# Fitting an antibody to a Fusarium RanBP2-type domain protein

The binder covers a surface of loops and short strands, where aromatic side chains lie beside lysines, acidic residues and cysteines. The target is a RanBP2-type domain-containing protein from Fusarium, possibly just one domain of it, and the binder is an antibody Fv.

Target sequence: MAEKKPAPTIKVRDNLLYWKCNQTLQDNSTCGSFNEIKFNQCKDCKSRRGVGDDGTDAYGTKIAKLVSVNNTKGEELWQYNTEE

Starting design: VH: QVQLVQSGAEVKKPGASVKVSCKASGYDFLSSFISWVRQAPGQGIEWMGWINNNRGNTNYAQKVQGRVTMTTDRSTSTAYMDLRSLRSDDTAVYYCARDGVTRIGGAITFHKLAVWGQGTTVTVSS VL: DVVMTQSPLSLPVTLGQPASISCRSSQSLLLVLGTNYLNWFQQRPGQSPRRLIYKASNRSSGVPDRFSGSGSGTDFTLKISRVEAEDVGFYYCMQDYTPSYTFGGGTKVEIK

This is the structural model for those sequences.
Amino acid sequence: MAEKKPAPTIKVRDNLLYWKCNQTLQDNSTCGSFNEIKFNQCKDCKSRRGVGDDGTDAYGTKIAKLVSVNNTKGEELWQYNTEE
Amino acid sequence: QVQLVQSGAEVKKPGASVKVSCKASGYDFLSSFISWVRQAPGQGIEWMGWINNNRGNTNYAQKVQGRVTMTTDRSTSTAYMDLRSLRSDDTAVYYCARDGVTRIGGAITFHKLAVWGQGTTVTVSS
Amino acid sequence: DVVMTQSPLSLPVTLGQPASISCRSSQSLLLVLGTNYLNWFQQRPGQSPRRLIYKASNRSSGVPDRFSGSGSGTDFTLKISRVEAEDVGFYYCMQDYTPSYTFGGGTKVEIK
Repeated sequence: MAEKKPAPTIKVRDNLLYWKCNQTLQDNSTCGSFNEIKFNQCKDCKSRRGVGDDGTDAYGTKIAKLVSVNNTKGEELWQYNTEE
Repeated sequence: QVQLVQSGAEVKKPGASVKVSCKASGYDFLSSFISWVRQAPGQGIEWMGWINNNRGNTNYAQKVQGRVTMTTDRSTSTAYMDLRSLRSDDTAVYYCARDGVTRIGGAITFHKLAVWGQGTTVTVSS
Repeated sequence: DVVMTQSPLSLPVTLGQPASISCRSSQSLLLVLGTNYLNWFQQRPGQSPRRLIYKASNRSSGVPDRFSGSGSGTDFTLKISRVEAEDVGFYYCMQDYTPSYTFGGGTKVEIK
């Protein structure tokens, strides 16, 4: 069974409500904090949202992964798990 | 054991700048953040911003944006807060506090303003 | 900005009696999976603030068990089960739900 994933996109879907910070802390552990999608800095570890962070729905279910960030333009590419 | 020690009191005239230091000891300075807050006489506490001690990136409160610069010197484990174009309503006690989180062996430690410096009084008067 | 409103502003208390301080936020501080991003601080006269409670209900290290925090969403309470003379001072709530922290206006606790 091949997994079908759409192409990465800058679109923030209506159900992409939170992001989970997967940034490695300086002690090599993972942050794990959830943040509203409109904020690009983690409320706990203060890391900017980056490649490898998860996008989630209202229930914390992963629906996307952040795969590219252009810090100069502020553009973020999300890889969604499924088509809309 | 974990300590934040701040520089001494300052008296300034309007329009001047002040630079407050905050020396950390008892933990890995590069593993966390420093937040700066202030408290005017007889008033509540106002958060000013934080700095990532390792990378140097910052987040400033909107009220002081454009007038504040937060920096660190990793060789001395010291954070600095520089406030420019001082006004009389900048008279306050300025505090540094440890911020952020760390995780050791799966156990998370929530540092967010758990350890504070002793405070630095800055008086701005004609 | 998230506005934090405390009540009462002044709380005269009798030694040995319970005390309760309220904090209300202008938006929910409850994150997905149930975490409330609310902290309580004590400031004794002439001292730096001291964190008492984090994540609404967790006592910081060294904080006596007579202090407890409760509440969720927008309404939070700090309770002192039996007030002692050393509990005099100001108490502040703070939200850390947003990247920019905001504090409540404070509550003065004094012995009557």

All structures and outcomes here come from computed predictions, not measurements. Numbering runs sequentially along each chain, without an antibody numbering scheme. Each trial makes swaps in the parent sequence, the best design so far, and is compared with it.

## Trial 1

What does heavy-chain Arg103→His + light-chain Tyr97→Gln do?

Prediction: The variant ranks worse. In the parent, Arg103 hydrogen-bonds to the backbone of target Thr30 and Cys31, and Tyr97 to target Glu36. Shorter side chains may miss these partners, but the variant has no reliable pose to check.

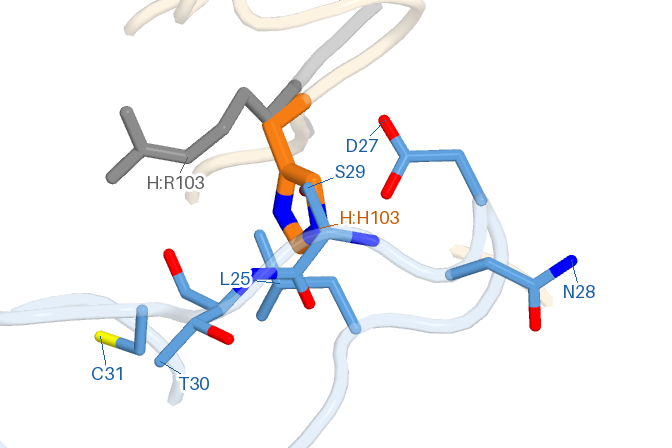
Heavy-chain Arg103→His is overlaid on the parent's pose near target Ser29, Thr30 and Cys31, with the old side chain gray, the new orange and target residues blue. In every panel, a dashed line is a polar contact in that particular model; the text counts only contacts that most of the models share.

## Trial 2

How does heavy-chain Leu30→Val + Val101→Ala fare?

Prediction: Predicted affinity is lower. Leu30 has no lasting target contact, while Val101 rests against target Asp44 and Cys45. Alanine would offer less packing surface, though the pose is uncertain and either swap could be responsible.

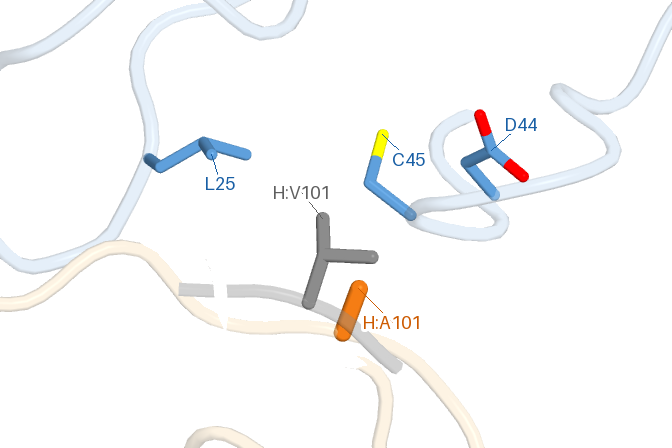
Heavy-chain Val101→Ala is shown with target Leu25, Asp44 and Cys45.

## Trial 3

What follows from light-chain Val32→Pro + Pro99→Val?

Prediction: This design ranks far better and becomes the parent sequence. Pro32 keeps valine's contacts with target Tyr18 and Phe34 and touches Gly60 in place of Tyr59. Position 99 shifts from target Phe39 to Gln41. Proline stacks well on aromatic rings and may stiffen CDR-L1, but the swaps share the credit.

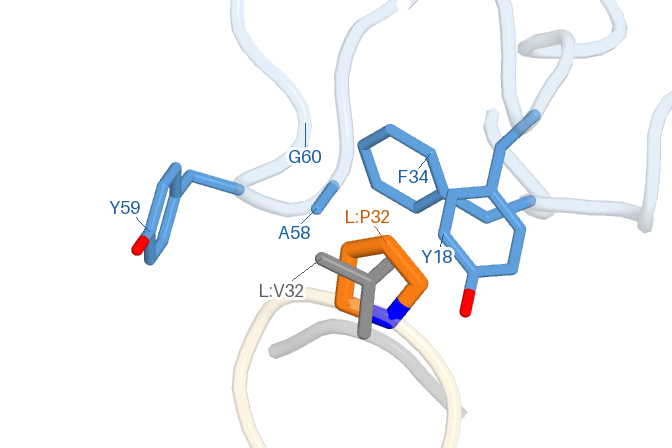
Light-chain Val32→Pro is shown with target Tyr18, Phe34, Tyr59 and Gly60.

## Trial 4

What about light-chain Pro32→Phe + Tyr37→Gln?

Prediction: Binding is predicted to be far worse, and no dependable pose emerges. Phenylalanine may crowd the spot beside target Tyr18 and Phe34. Glutamine removes the tyrosine that lies against target Lys43 and hydrogen-bonds to Asp44.

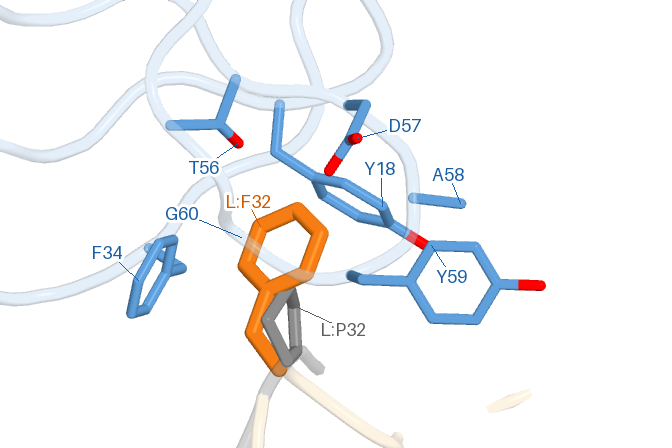
Light-chain Pro32→Phe is overlaid on the parent's pose near target Tyr18, Phe34 and Gly60.

## Trial 5

How does light-chain Tyr97→Arg + Tyr101→Asn compare?

Prediction: It is far inferior by the score. The parent's tyrosines hydrogen-bond to target Glu36 and Lys46, respectively. Arginine could in principle pair with glutamate, but the variant cannot be placed reliably, so no such pairing is established.

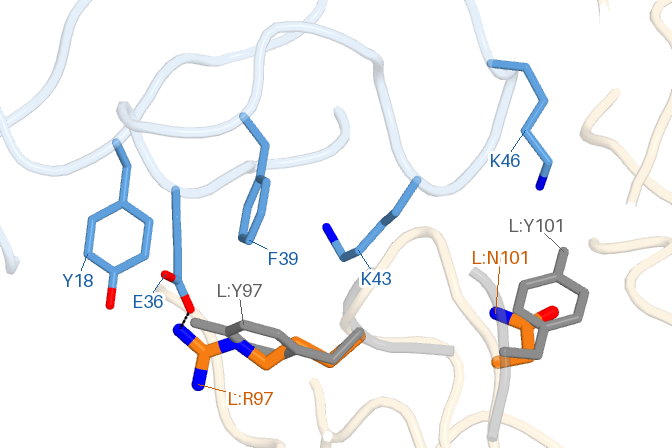
Light-chain Tyr97→Arg + Tyr101→Asn is shown with target Glu36, Lys43 and Lys46.

## Trial 6

What happens with heavy-chain Lys112→Tyr + light-chain Tyr37→Glu?

Prediction: The pair ranks worse. Tyr112 hydrogen-bonds to target Asp44, but lysine's salt bridge to that residue is gone. Glu37 forms a salt bridge with target Lys43 while sitting near the negative Asp44. With opposite charges side by side, attracting one can plausibly mean repelling the other.

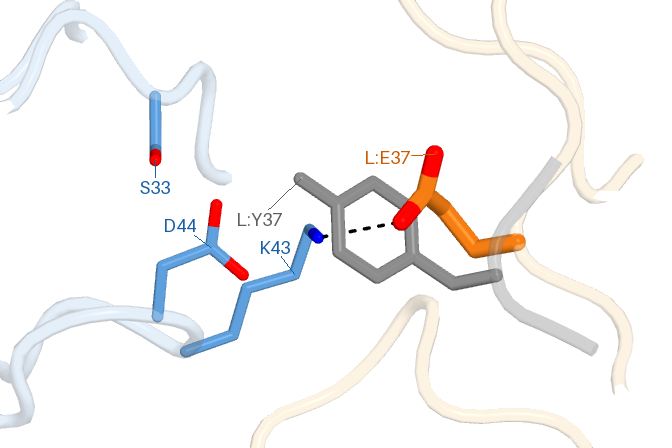
Light-chain Tyr37→Glu is shown with target Ser33, Lys43 and Asp44.

## Trial 7

Where does heavy-chain Thr102→Gln + light-chain Tyr97→Phe land?

Prediction: Predicted affinity drops. Gln102 loses threonine's contact with target Gln26. Phe97 still leans on target Glu36 but lacks the hydroxyl needed for a hydrogen bond. Either loss could matter.

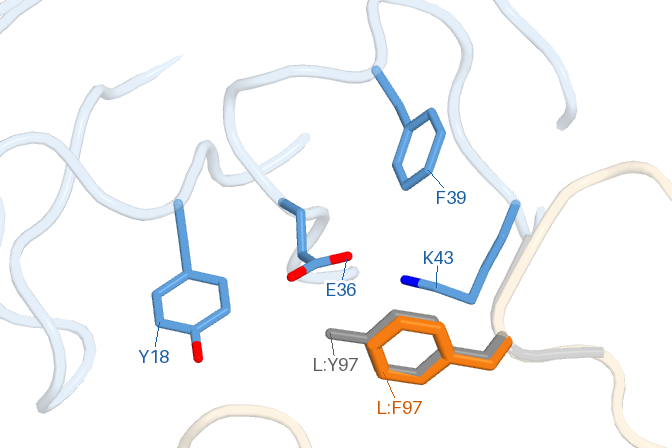
Light-chain Tyr97→Phe is shown with target Tyr18, Glu36, Phe39 and Lys43.

## Trial 8

What comes of light-chain Tyr37→Glu + Val99→Trp?

Prediction: The design ranks far worse and has no trustworthy pose. Glutamate again replaces a hydrogen-bond donor to target Asp44 with a like charge. Tryptophan may also be too bulky where valine meets target Gln41.

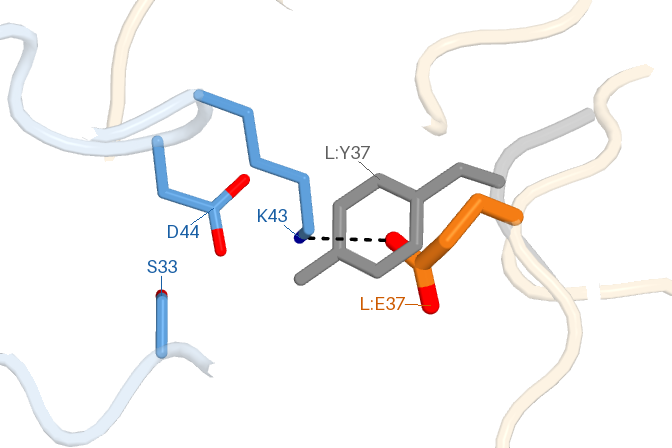
Light-chain Tyr37→Glu is shown with target Ser33, Lys43 and Asp44.

## Trial 9

What does heavy-chain Gly106→Phe do alone?

Prediction: It is predicted to bind worse. Glycine only grazes target Asp27, and phenylalanine finds no stable partner. Contacts explain little here, though CDR-H3 may need glycine's backbone freedom.

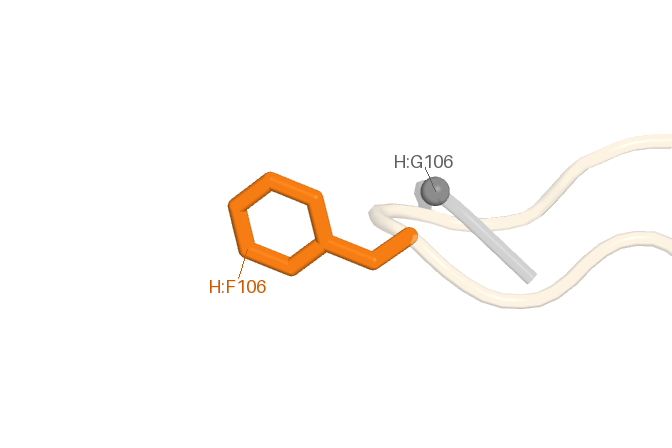
Heavy-chain Gly106→Phe is shown with no target residue close enough to draw.

## Trial 10

How does heavy-chain Gly106→Lys + light-chain Pro32→Ala fare?

Prediction: Predicted affinity is far lower, and the pose is unresolved. Lysine might have paired with target Asp27, but no benefit appears. Alanine gives up the ring that meets target Tyr18 and Phe34, so both swaps are suspects.

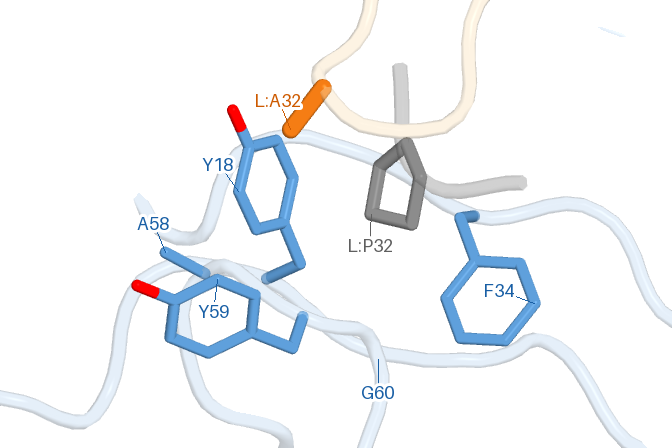
Light-chain Pro32→Ala is shown with target Tyr18, Phe34 and Gly60.

## Trial 11

What about heavy-chain Asn52→Ser + Leu113→Phe?

Prediction: The result is superior by the score, and both swaps carry forward. Unlike asparagine, Ser52 sits against target Lys46. Nearby, heavy-chain Arg55 gains a hydrogen bond to target Ser47, and heavy-chain Asn57 one to the target Lys46 backbone. The smaller serine may let CDR-H2 settle closer. Neither residue at position 113 holds a target contact, but an indirect effect remains possible.

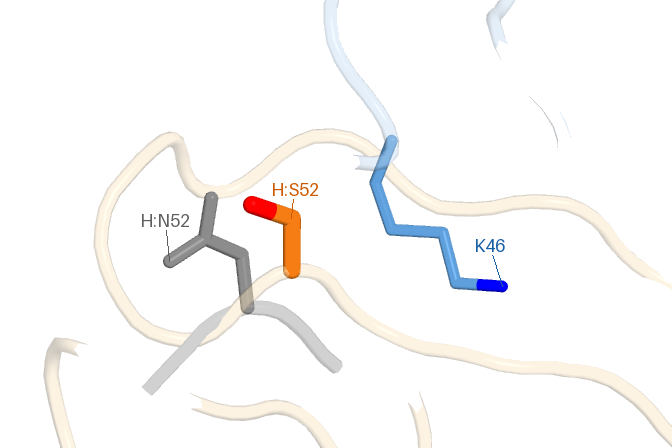
Heavy-chain Asn52→Ser is shown with target Lys46.

## Trial 12

What follows from heavy-chain Arg103→Lys?

Prediction: Lysine ranks worse. It keeps the hydrogen bond to the target Thr30 backbone and touches Leu25, but loses arginine's packing and hydrogen bond with Ser29. Positive charge alone seems insufficient, perhaps because arginine's broad tip can reach several acceptors.

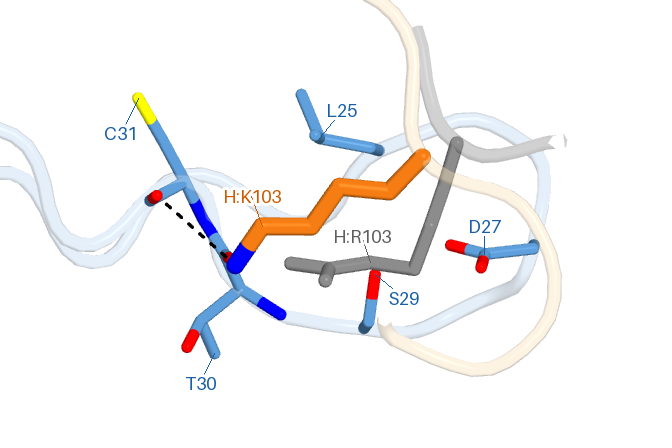
Heavy-chain Arg103→Lys is shown with target Leu25, Ser29 and Thr30.

## Trial 13

How does heavy-chain Asp99→Leu compare?

Prediction: This single swap is predicted to bind far worse, with no credible pose. Aspartate forms a salt bridge with target Lys46. Leucine is similar in size but uncharged, which probably leaves that enclosed lysine without its counter-charge.

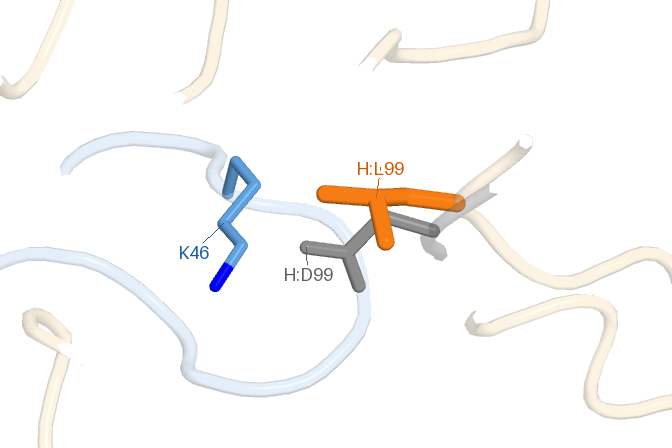
Heavy-chain Asp99→Leu is shown with target Lys46.

## Trial 14

What happens with heavy-chain Arg103→Tyr?

Prediction: Tyrosine is far inferior by the score. It spreads over target Leu25, Asp27, Ser29, Thr30 and Cys31 and keeps the Thr30 backbone bond, but loses the hydrogen bond to Ser29. Heavy-chain Ser52 and Arg55 also let go of target Lys46 and Ser47. Broader packing apparently cannot replace these specific interactions.

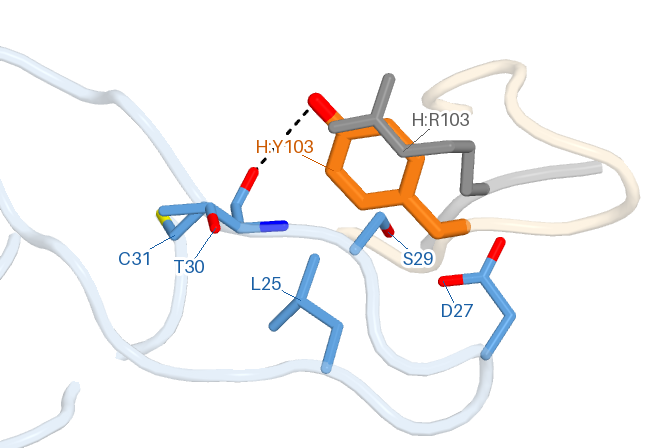
Heavy-chain Arg103→Tyr is shown with target Leu25, Asp27, Ser29, Thr30 and Cys31.

## Trial 15

Where does heavy-chain Arg55→Asn + Val101→Gln land?

Prediction: The variant ranks worse. Asn55 loses arginine's hold on target Ser47, probably for lack of reach. Gln101 stays against target Asp44 and gains a hydrogen bond to Ser33, but leaves Leu25. The new bond does not appear to offset the losses.

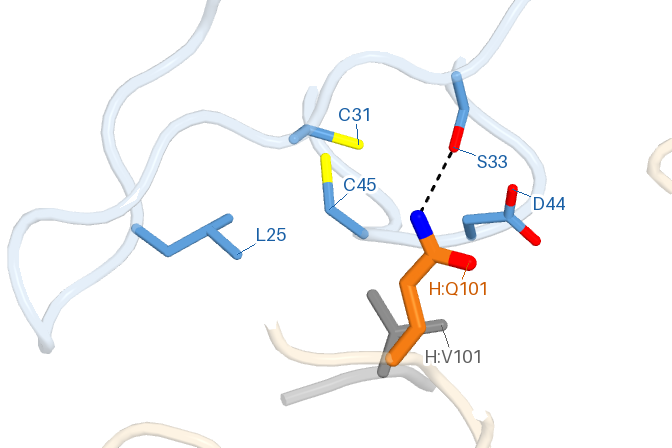
Heavy-chain Val101→Gln is shown with target Leu25, Ser33 and Asp44.

## Trial 16

What comes of light-chain Gln27→Arg + Pro32→Lys?

Prediction: Predicted affinity falls sharply, and the pose is uncertain. Gln27 only brushes target Glu36, whereas Pro32 now nestles among target Tyr18, Phe34, Tyr59 and Gly60. A long, charged lysine may suit that patch poorly, though arginine could contribute to the drop.

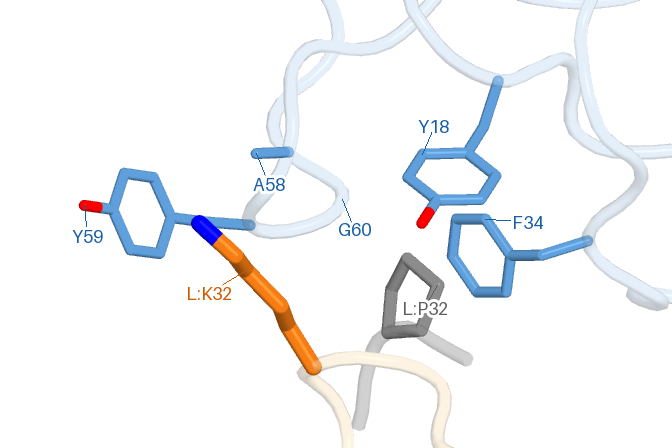
Light-chain Pro32→Lys is overlaid on the parent's pose near target Tyr18, Phe34, Tyr59 and Gly60.

## Trial 17

What does light-chain Pro32→Ser + Tyr97→Val do?

Prediction: It ranks far worse, without a convincing pose. Serine offers little nonpolar surface to target Tyr18 and Phe34, and valine cannot hydrogen-bond to target Glu36. Their separate effects are unknown.

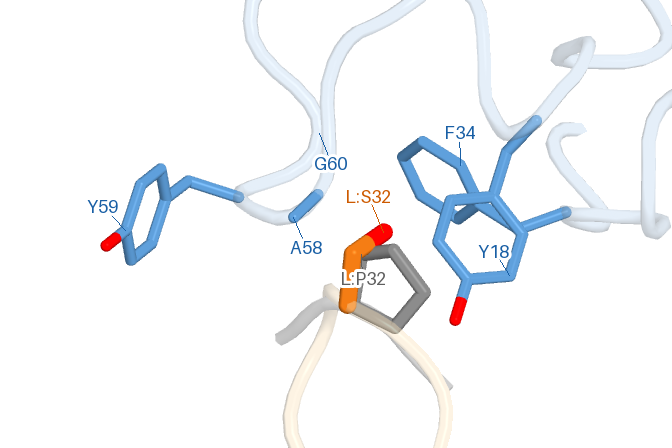
Light-chain Pro32→Ser is overlaid on the parent's pose near target Tyr18, Phe34, Tyr59 and Gly60.

## Trial 18

How does heavy-chain Phe33→Thr fare?

Prediction: It is predicted to bind better and becomes the parent sequence. Threonine keeps the contact with target Lys46 but gives up Cys45. Heavy-chain Val101 moves from target Leu25 to Cys45, and heavy-chain Arg55 trades its Ser47 hydrogen bond for one to the target Cys45 backbone. Removing the ring may make room for these neighbours.

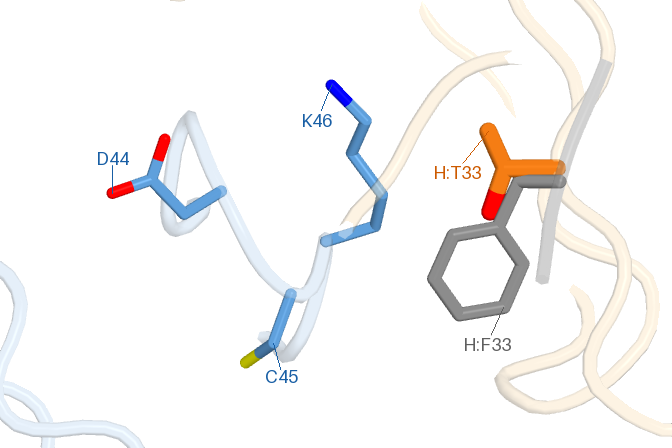
Heavy-chain Phe33→Thr is shown with target Asp44, Cys45 and Lys46.

## The best design

The best design carries heavy-chain Phe33→Thr + Asn52→Ser + Leu113→Phe and light-chain Val32→Pro + Pro99→Val. It ranks far better than the start, and its interface is modelled with confidence.

Final design: VH: QVQLVQSGAEVKKPGASVKVSCKASGYDFLSSTISWVRQAPGQGIEWMGWISNNRGNTNYAQKVQGRVTMTTDRSTSTAYMDLRSLRSDDTAVYYCARDGVTRIGGAITFHKFAVWGQGTTVTVSS VL: DVVMTQSPLSLPVTLGQPASISCRSSQSLLLPLGTNYLNWFQQRPGQSPRRLIYKASNRSSGVPDRFSGSGSGTDFTLKISRVEAEDVGFYYCMQDYTVSYTFGGGTKVEIK

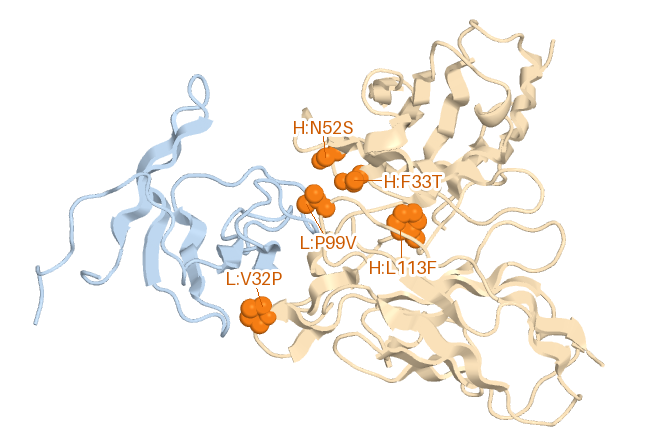
The whole final complex is shown with the target pale blue, the binder pale orange and the changed side chains as orange spheres.

## What this target wants

Around target Lys46, the predictions favor an acidic partner at heavy-chain Asp99, packing from heavy-chain Trp50 and a hydrogen bond from light-chain Tyr101. They also favor small polar residues at heavy-chain positions 33 and 52, with the long heavy-chain Arg55 reaching the target backbone nearby.

At target Lys43 and Asp44, the favored partners are heavy-chain Lys112 and light-chain Tyr37, with heavy-chain Val101 packing alongside. Target Ser29 and Thr30 suit the hydrogen bonds of heavy-chain Arg103, and target Glu36 suits the hydroxyl of light-chain Tyr97.

Compact nonpolar residues are favored for light-chain Pro32, against target Tyr18 and Phe34, and for light-chain Val99, against target Phe39 and Gln41.

Single swaps argue against making heavy-chain Asp99 hydrophobic, replacing heavy-chain Arg103 or adding bulk at heavy-chain Gly106. Less certainly, since the evidence comes from paired swaps, the predictions disfavor an acid beside target Asp44, replacing light-chain Pro32 and removing the light-chain tyrosines at the interface.